Side chains for a minibinder against acyl carrier protein

The surface we are looking at belongs to a bacterial acyl carrier protein. It is a mostly helical patch, where a strip of leucine, valine and methionine runs between acidic side chains. A minibinder of 71 residues covers it with two helices.

Here is the target: MDLEKFKEIVVERLGVDPNEITDDASFVDDLGADSLDTVELVMAFEEEFGIEIPDEDAEQLTSVGKAKEYLQKRLAQ

And here is the starting binder: SPELKRMIAYYEDLVARFIAPIEESSRLLKQAIAAGDEPEIRLHAYRVMLYNLHIPGPIAELIALRKEANQ

Here is the predicted structure of the unmutated complex.
């Protein structure tokens, strides 16, 4: 998985400093995402990585690390 | 209460920000249908659906907060 592109998407969509993007950082609690941001973040990941993320899976992507792990698993299939 | 007013303003802004991408995706879907562009139809139909799936949560919060403010 292209980890730099993943970071760019998070930076662009949430307007955060790249240094805030740590594996344990929560999108909502630590990076300031609202519910629109989380929807658009998921869509940006789908578009960049060429996958579909069902809503029930998207609900589990609450942190940077969880999102990275999910995308890595999906892209290895 | 000042906290209640801040929460109302937060959800008003969030709902308003949801509306713009719904309108844009709907416009692009109409364009794609007119063009017979199947990939674009699927993309923009998906986006319209997803935004509309998620906007009711913020709307419900806003309604509840306005009700509380009017007691």
């Amino acid at each position: 998985m292209d980890l730099e592109k993943f970071k760019e998407i998070v930076v662009e969509r949430l307007g955060v400093d790249p240094n805030e993007i740590t594996d344990d950082a929560s999108f909502v609690d630590d990076l300031g995402a609202d519910s629109l941001d989380t929807v658009e973040l998921v869509m940006a990941f789908e578009e960049e990585f060429g996958i579909e993320i069902p809503d029930e899976d998207a609900e589990q992507l609450t942190s940077v690390g969880k999102a990275k792990e999910y995308l890595q698993k999906r892209l290895a299939q | 209460s000042p906290e209640l007013k801040r929460m109302i303003a937060y959800y008003e802004d969030l709902v308003a920000r949801f509306i713009a991408p719904i309108e844009e995706s709907s416009r692009l879907l109409k364009q794609a249908i007119a063009a017979g562009d199947e990939p674009e139809i699927r993309l923009h139909a998906y986006r319209v659906m997803l935004y509309n799936l998620h906007i009711p949560g913020p709307i419900a919060e806003l309604i509840a907060l306005r009700k509380e403010a009017n007691q």

All the structures and binding outcomes are computed predictions, with no experiment behind them.

From the binder's first helix, Arg17 forms a salt bridge with target Asp34, and Phe18 rests against target Ser35 and Leu36. From the second, Leu50, Tyr51 and His54 cover the hydrophobic strip, while Tyr46 and Arg47 meet the target's Glu46 and Glu47. Each variant makes one swap in the running best, which for now is this starting binder.

We begin on the second helix, where binding with Arg47His is predicted to improve. The arginine lies against target Met43 and forms a salt bridge with Glu47. Histidine keeps only the Met43 contact, and binder Phe18 and Leu50 lose some packing too, so the contacts do not explain the gain. His47 is carried forward.

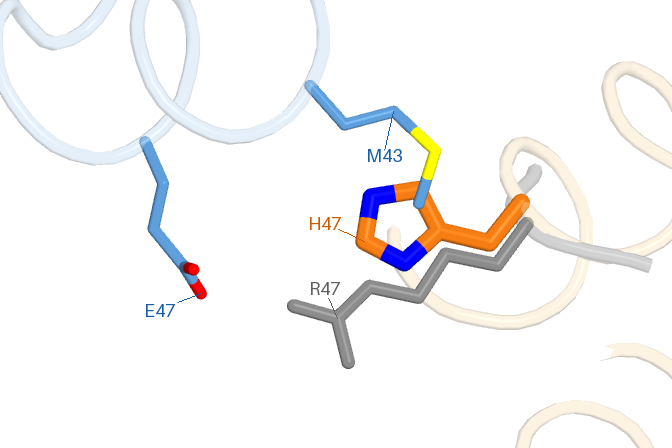
Arg47His beside target Met43 and Glu47, with the old side chain gray, the new one orange and the target's residues blue. Each close-up shows one of several predicted models, with close polar atoms joined by dashes; the discussion ignores those that don't recur across predictions.

Next door, the Tyr46Asn mutant is expected to bind far less avidly than the running best. Tyrosine packs against target Glu46 and Glu52, with hydrogen bonds to Glu46 and the backbone of Ile53. Asparagine only grazes Glu46 and is probably too short to span this site. Tyrosine stays.

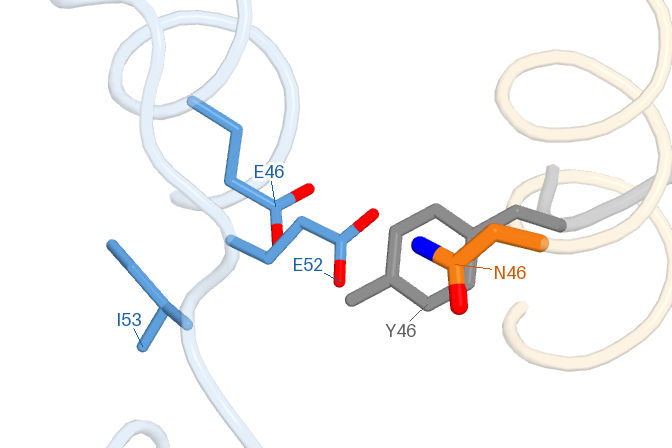
Tyr46Asn with target Glu46, Glu52 and Ile53.

In silico, His54Arg should lower affinity sharply. Further along the second helix, this histidine sits against target Val39 and hydrogen-bonds to Asp55. Arginine might seem a natural partner for an aspartate, but the variant has no reliable predicted pose. Fit may matter more here than charge.

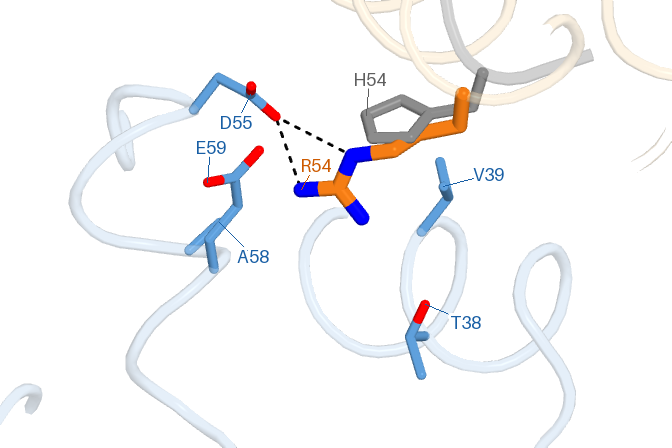
His54Arg among target Thr38, Val39, Asp55, Ala58 and Glu59.

Predicted binding with Leu50Pro worsens greatly. Leucine touches target Met43, whereas the proline variant cannot be placed with confidence. Proline lacks the backbone hydrogen that a helix needs, so it plausibly distorts the binder's second helix.

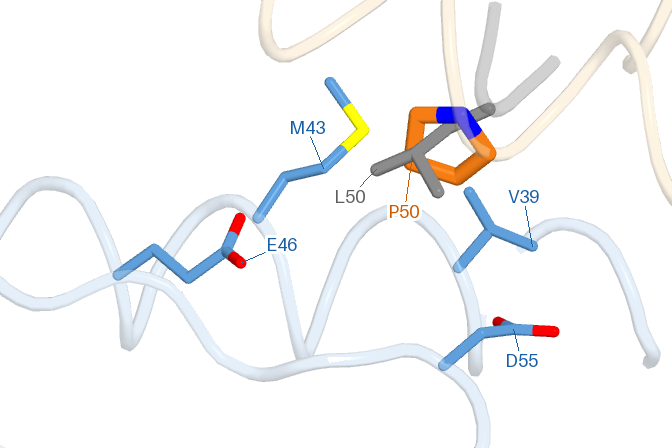
Leu50Pro laid onto the earlier design's pose, near target Val39, Met43, Glu46 and Asp55.

The Ile41Thr mutant is expected to bind about as well as the running best. At this spot earlier in the second helix, neither side chain makes steady contact with the target, which probably explains the indifference. We keep isoleucine.

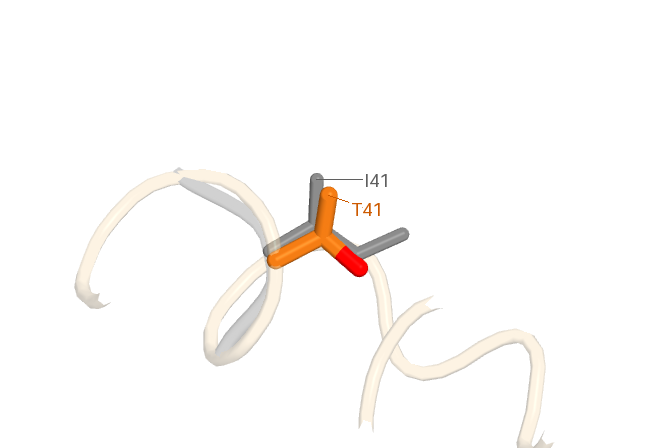
Ile41Thr, with no target residue close enough to draw.

Over on the first helix, Arg17Asp should greatly lower the computed affinity. The salt bridge to target Asp34 disappears. The new aspartate leans on target Leu36, and binder Phe18 gains contact with target Val39, but that is apparently poor compensation for putting a negative charge near another. Arginine stays.

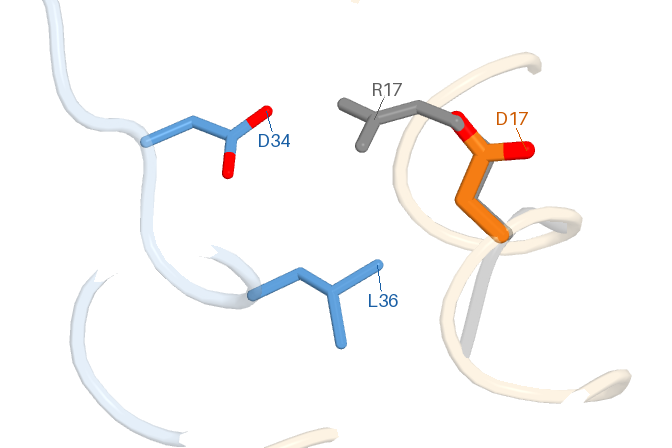
Arg17Asp with target Asp34 and Leu36.

At the same position, binding with Arg17His is predicted to worsen greatly. Where arginine pairs with target Asp34, histidine yields no dependable pose. It is shorter and mostly uncharged at neutral pH, so it is unlikely to replace that salt bridge.

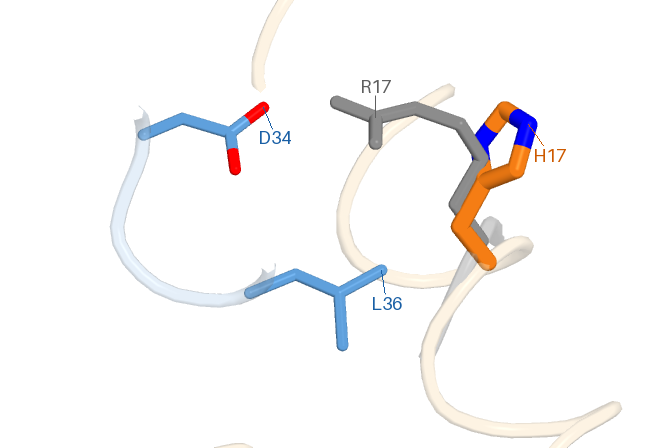
Arg17His laid onto the earlier design's pose, beside target Asp34 and Leu36.

The Arg17Trp mutant should, by prediction, bind far less avidly than the running best. Again the placement is too uncertain for us to read new contacts. Tryptophan is large but offers target Asp34 no positive charge, which suggests that bulk cannot stand in for arginine.

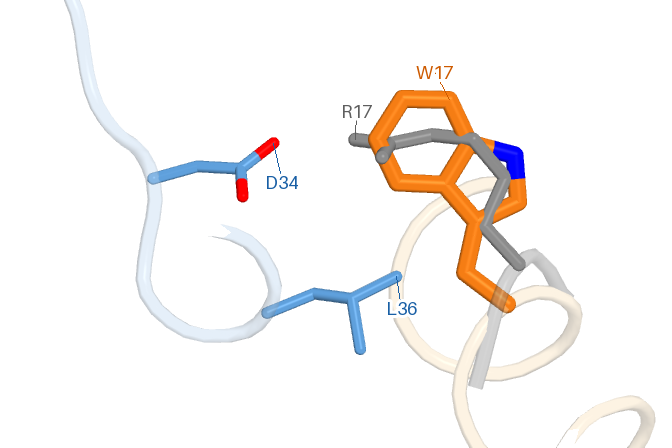
Arg17Trp laid onto the earlier design's pose, beside target Asp34 and Leu36.

Back on the second helix, His54Leu should cut affinity steeply in silico. Histidine both touches target Val39 and bonds to Asp55, while the leucine variant finds no convincing pose. Leucine could in principle suit the valine, but its side chain cannot hydrogen-bond, and that may be the trouble.

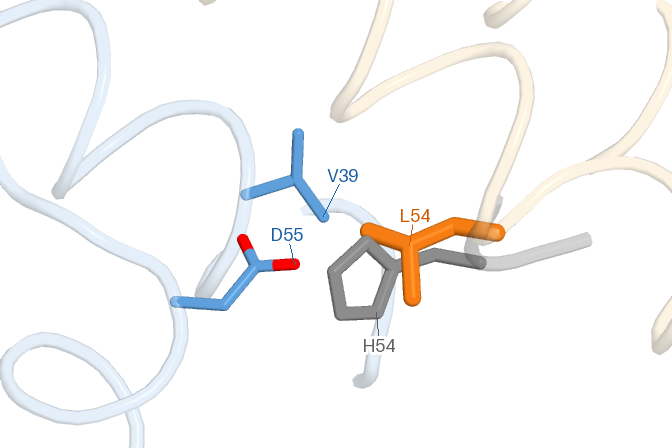
His54Leu with target Val39 and Asp55.

Modelled binding with Tyr51Met becomes much worse. This tyrosine lies at the center of the interface, against target Leu36, Val39, Glu40 and Met43, and it hydrogen-bonds to Glu40. With methionine, no trustworthy arrangement emerges. A slim, flexible chain presumably replaces neither the broad ring nor its hydroxyl. The running best still carries only Arg47His.

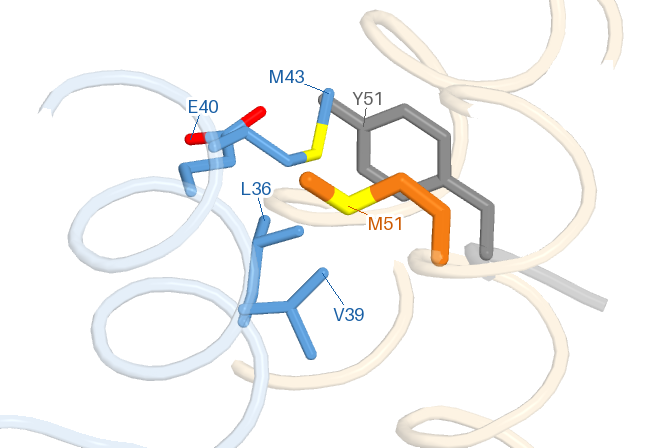
Tyr51Met laid onto the earlier design's pose, among target Leu36, Val39, Glu40 and Met43.

The Tyr46Arg mutant is predicted to bind more avidly than the running best. Like tyrosine, arginine packs against target Glu46 and Glu52 and hydrogen-bonds to the backbone of Ile53, but it also forms salt bridges with both glutamates. Binder Leu50 loses its contact with target Met43, apparently an affordable price. Recall asparagine at this position: together, the variants suggest that reach is needed and positive charge adds to it. Arg46 is carried forward.

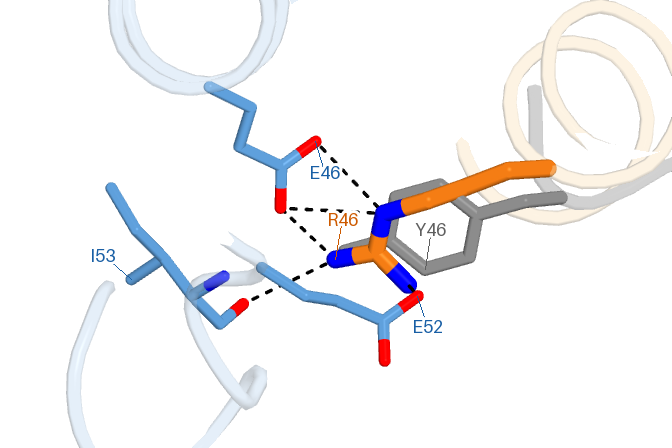
Tyr46Arg with target Glu46, Glu52 and Ile53.

In silico, Pro21Ala should raise affinity for the target. Both proline and alanine merely brush target Glu40, but nearby, binder Phe18 regains contact with target Ser35. Alanine suits a helix much better than proline does, so the benefit may come indirectly, through a more regular first helix. Ala21 joins the running best.

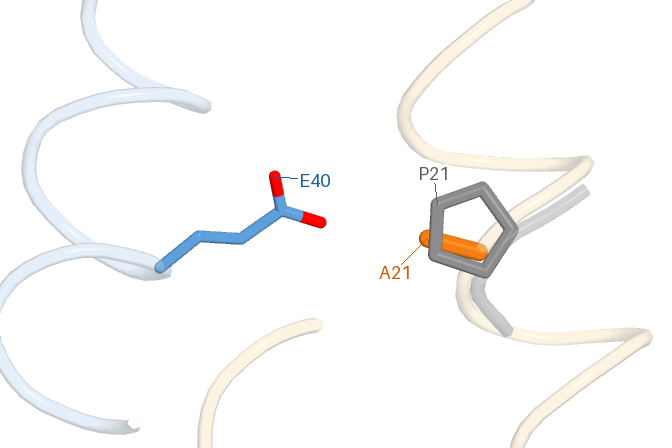
Pro21Ala near target Glu40.

Binding with Arg17Leu is predicted to worsen. Leucine settles against target Leu36, a reasonable hydrophobic pairing, but gives up the salt bridge to Asp34. Every replacement we have seen here lacks arginine's dependable positive charge, which is the likeliest common cause. We keep arginine.

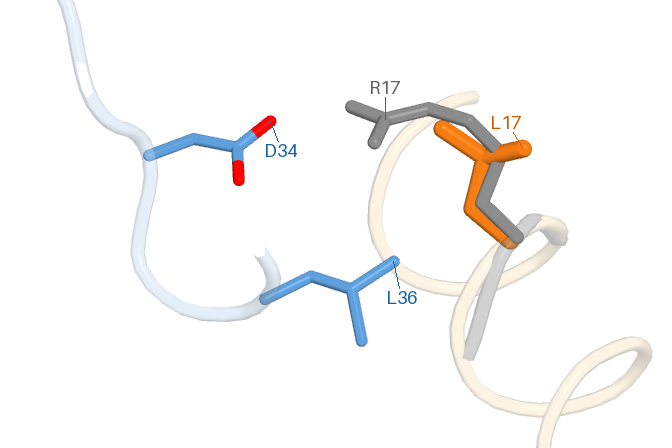
Arg17Leu with target Asp34 and Leu36.

The His54Phe mutant is expected to bind far less avidly than the running best. Phenylalanine keeps the contact with target Val39 and reaches Glu59, but loses the hydrogen bond to Asp55. Elsewhere, binder Phe18 picks up target Val39 and binder Arg46 gains a salt bridge to target Asp55, without rescuing the variant. Taken with arginine and leucine, this points to a need for a compact ring that can hydrogen-bond. Histidine stays.

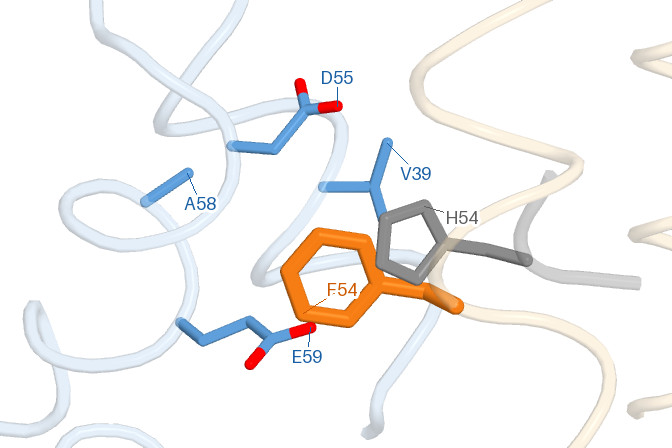
His54Phe among target Val39, Asp55, Ala58 and Glu59.

On the first helix, Phe18Trp should lower the computed affinity. Phenylalanine covers target Ser35 and Leu36. Tryptophan keeps both, adds a hydrogen bond to Ser35 and extends to Val39. However, binder Tyr51 loses its own contact with that valine, and binder Leu53 comes away from target Asp55. The larger ring may be gaining ground at the expense of the second helix, and we keep phenylalanine.

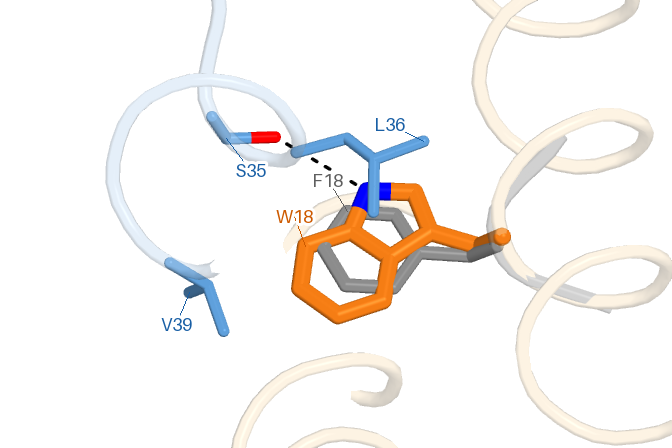
Phe18Trp with target Ser35, Leu36 and Val39.

Predicted binding with His44Phe holds about level. Although this position is on the second helix, neither ring engages the target consistently, so there is probably little to gain or lose. The swap is not carried forward.

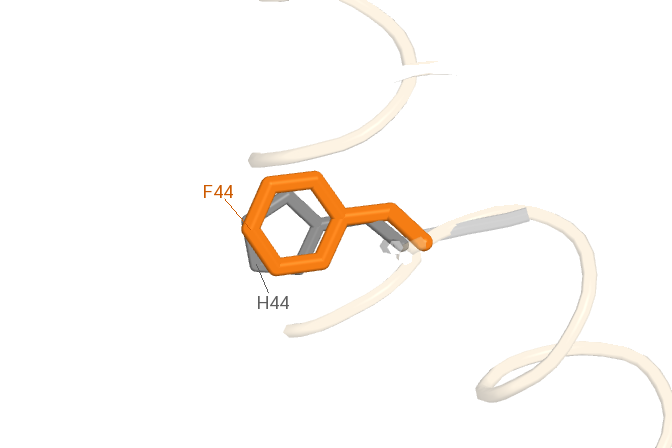
His44Phe, with no target residue close enough to draw.

The best design overall therefore combines Pro21Ala, Tyr46Arg and Arg47His, and it is predicted to bind far better than the start, with a confidently modelled interface.

Here is its sequence: SPELKRMIAYYEDLVARFIAAIEESSRLLKQAIAAGDEPEIRLHARHVMLYNLHIPGPIAELIALRKEANQ

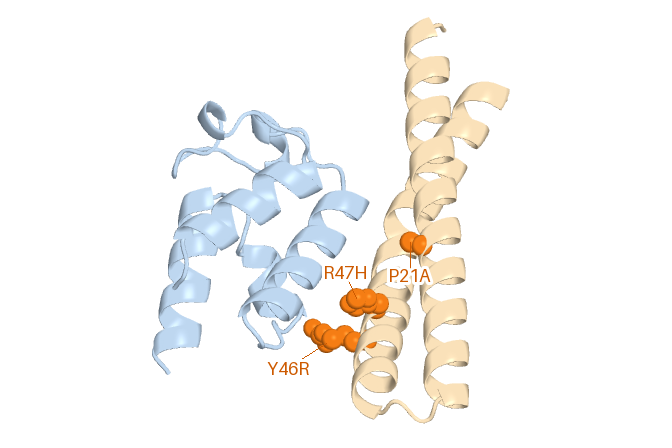
The whole final complex, with the target pale blue, the binder pale orange and the side chains that differ from the start as orange spheres.

So what does this target want from a binder? The predictions favor long, positive side chains at the acidic edges of the patch: Arg17 for target Asp34, and Arg46 for target Glu46 and Glu52. Over the hydrophobic strip, they favor Phe18 on target Leu36 and Leu50 on target Met43, along with rings that both pack and hydrogen-bond. In the final model, Tyr51 bonds to target Glu40, His54 to target Asp55, and His47 to target Glu47.

The predictions argue against proline at binder positions 21 and 50, a short side chain at 46, a neutral or acidic one at 17, and a larger ring at 18. They also disfavor trading the polar rings at 51 and 54 for purely hydrophobic groups. And acidic as this target is, arginine is not favored everywhere: at binder positions 47 and 54, the predictions prefer histidine.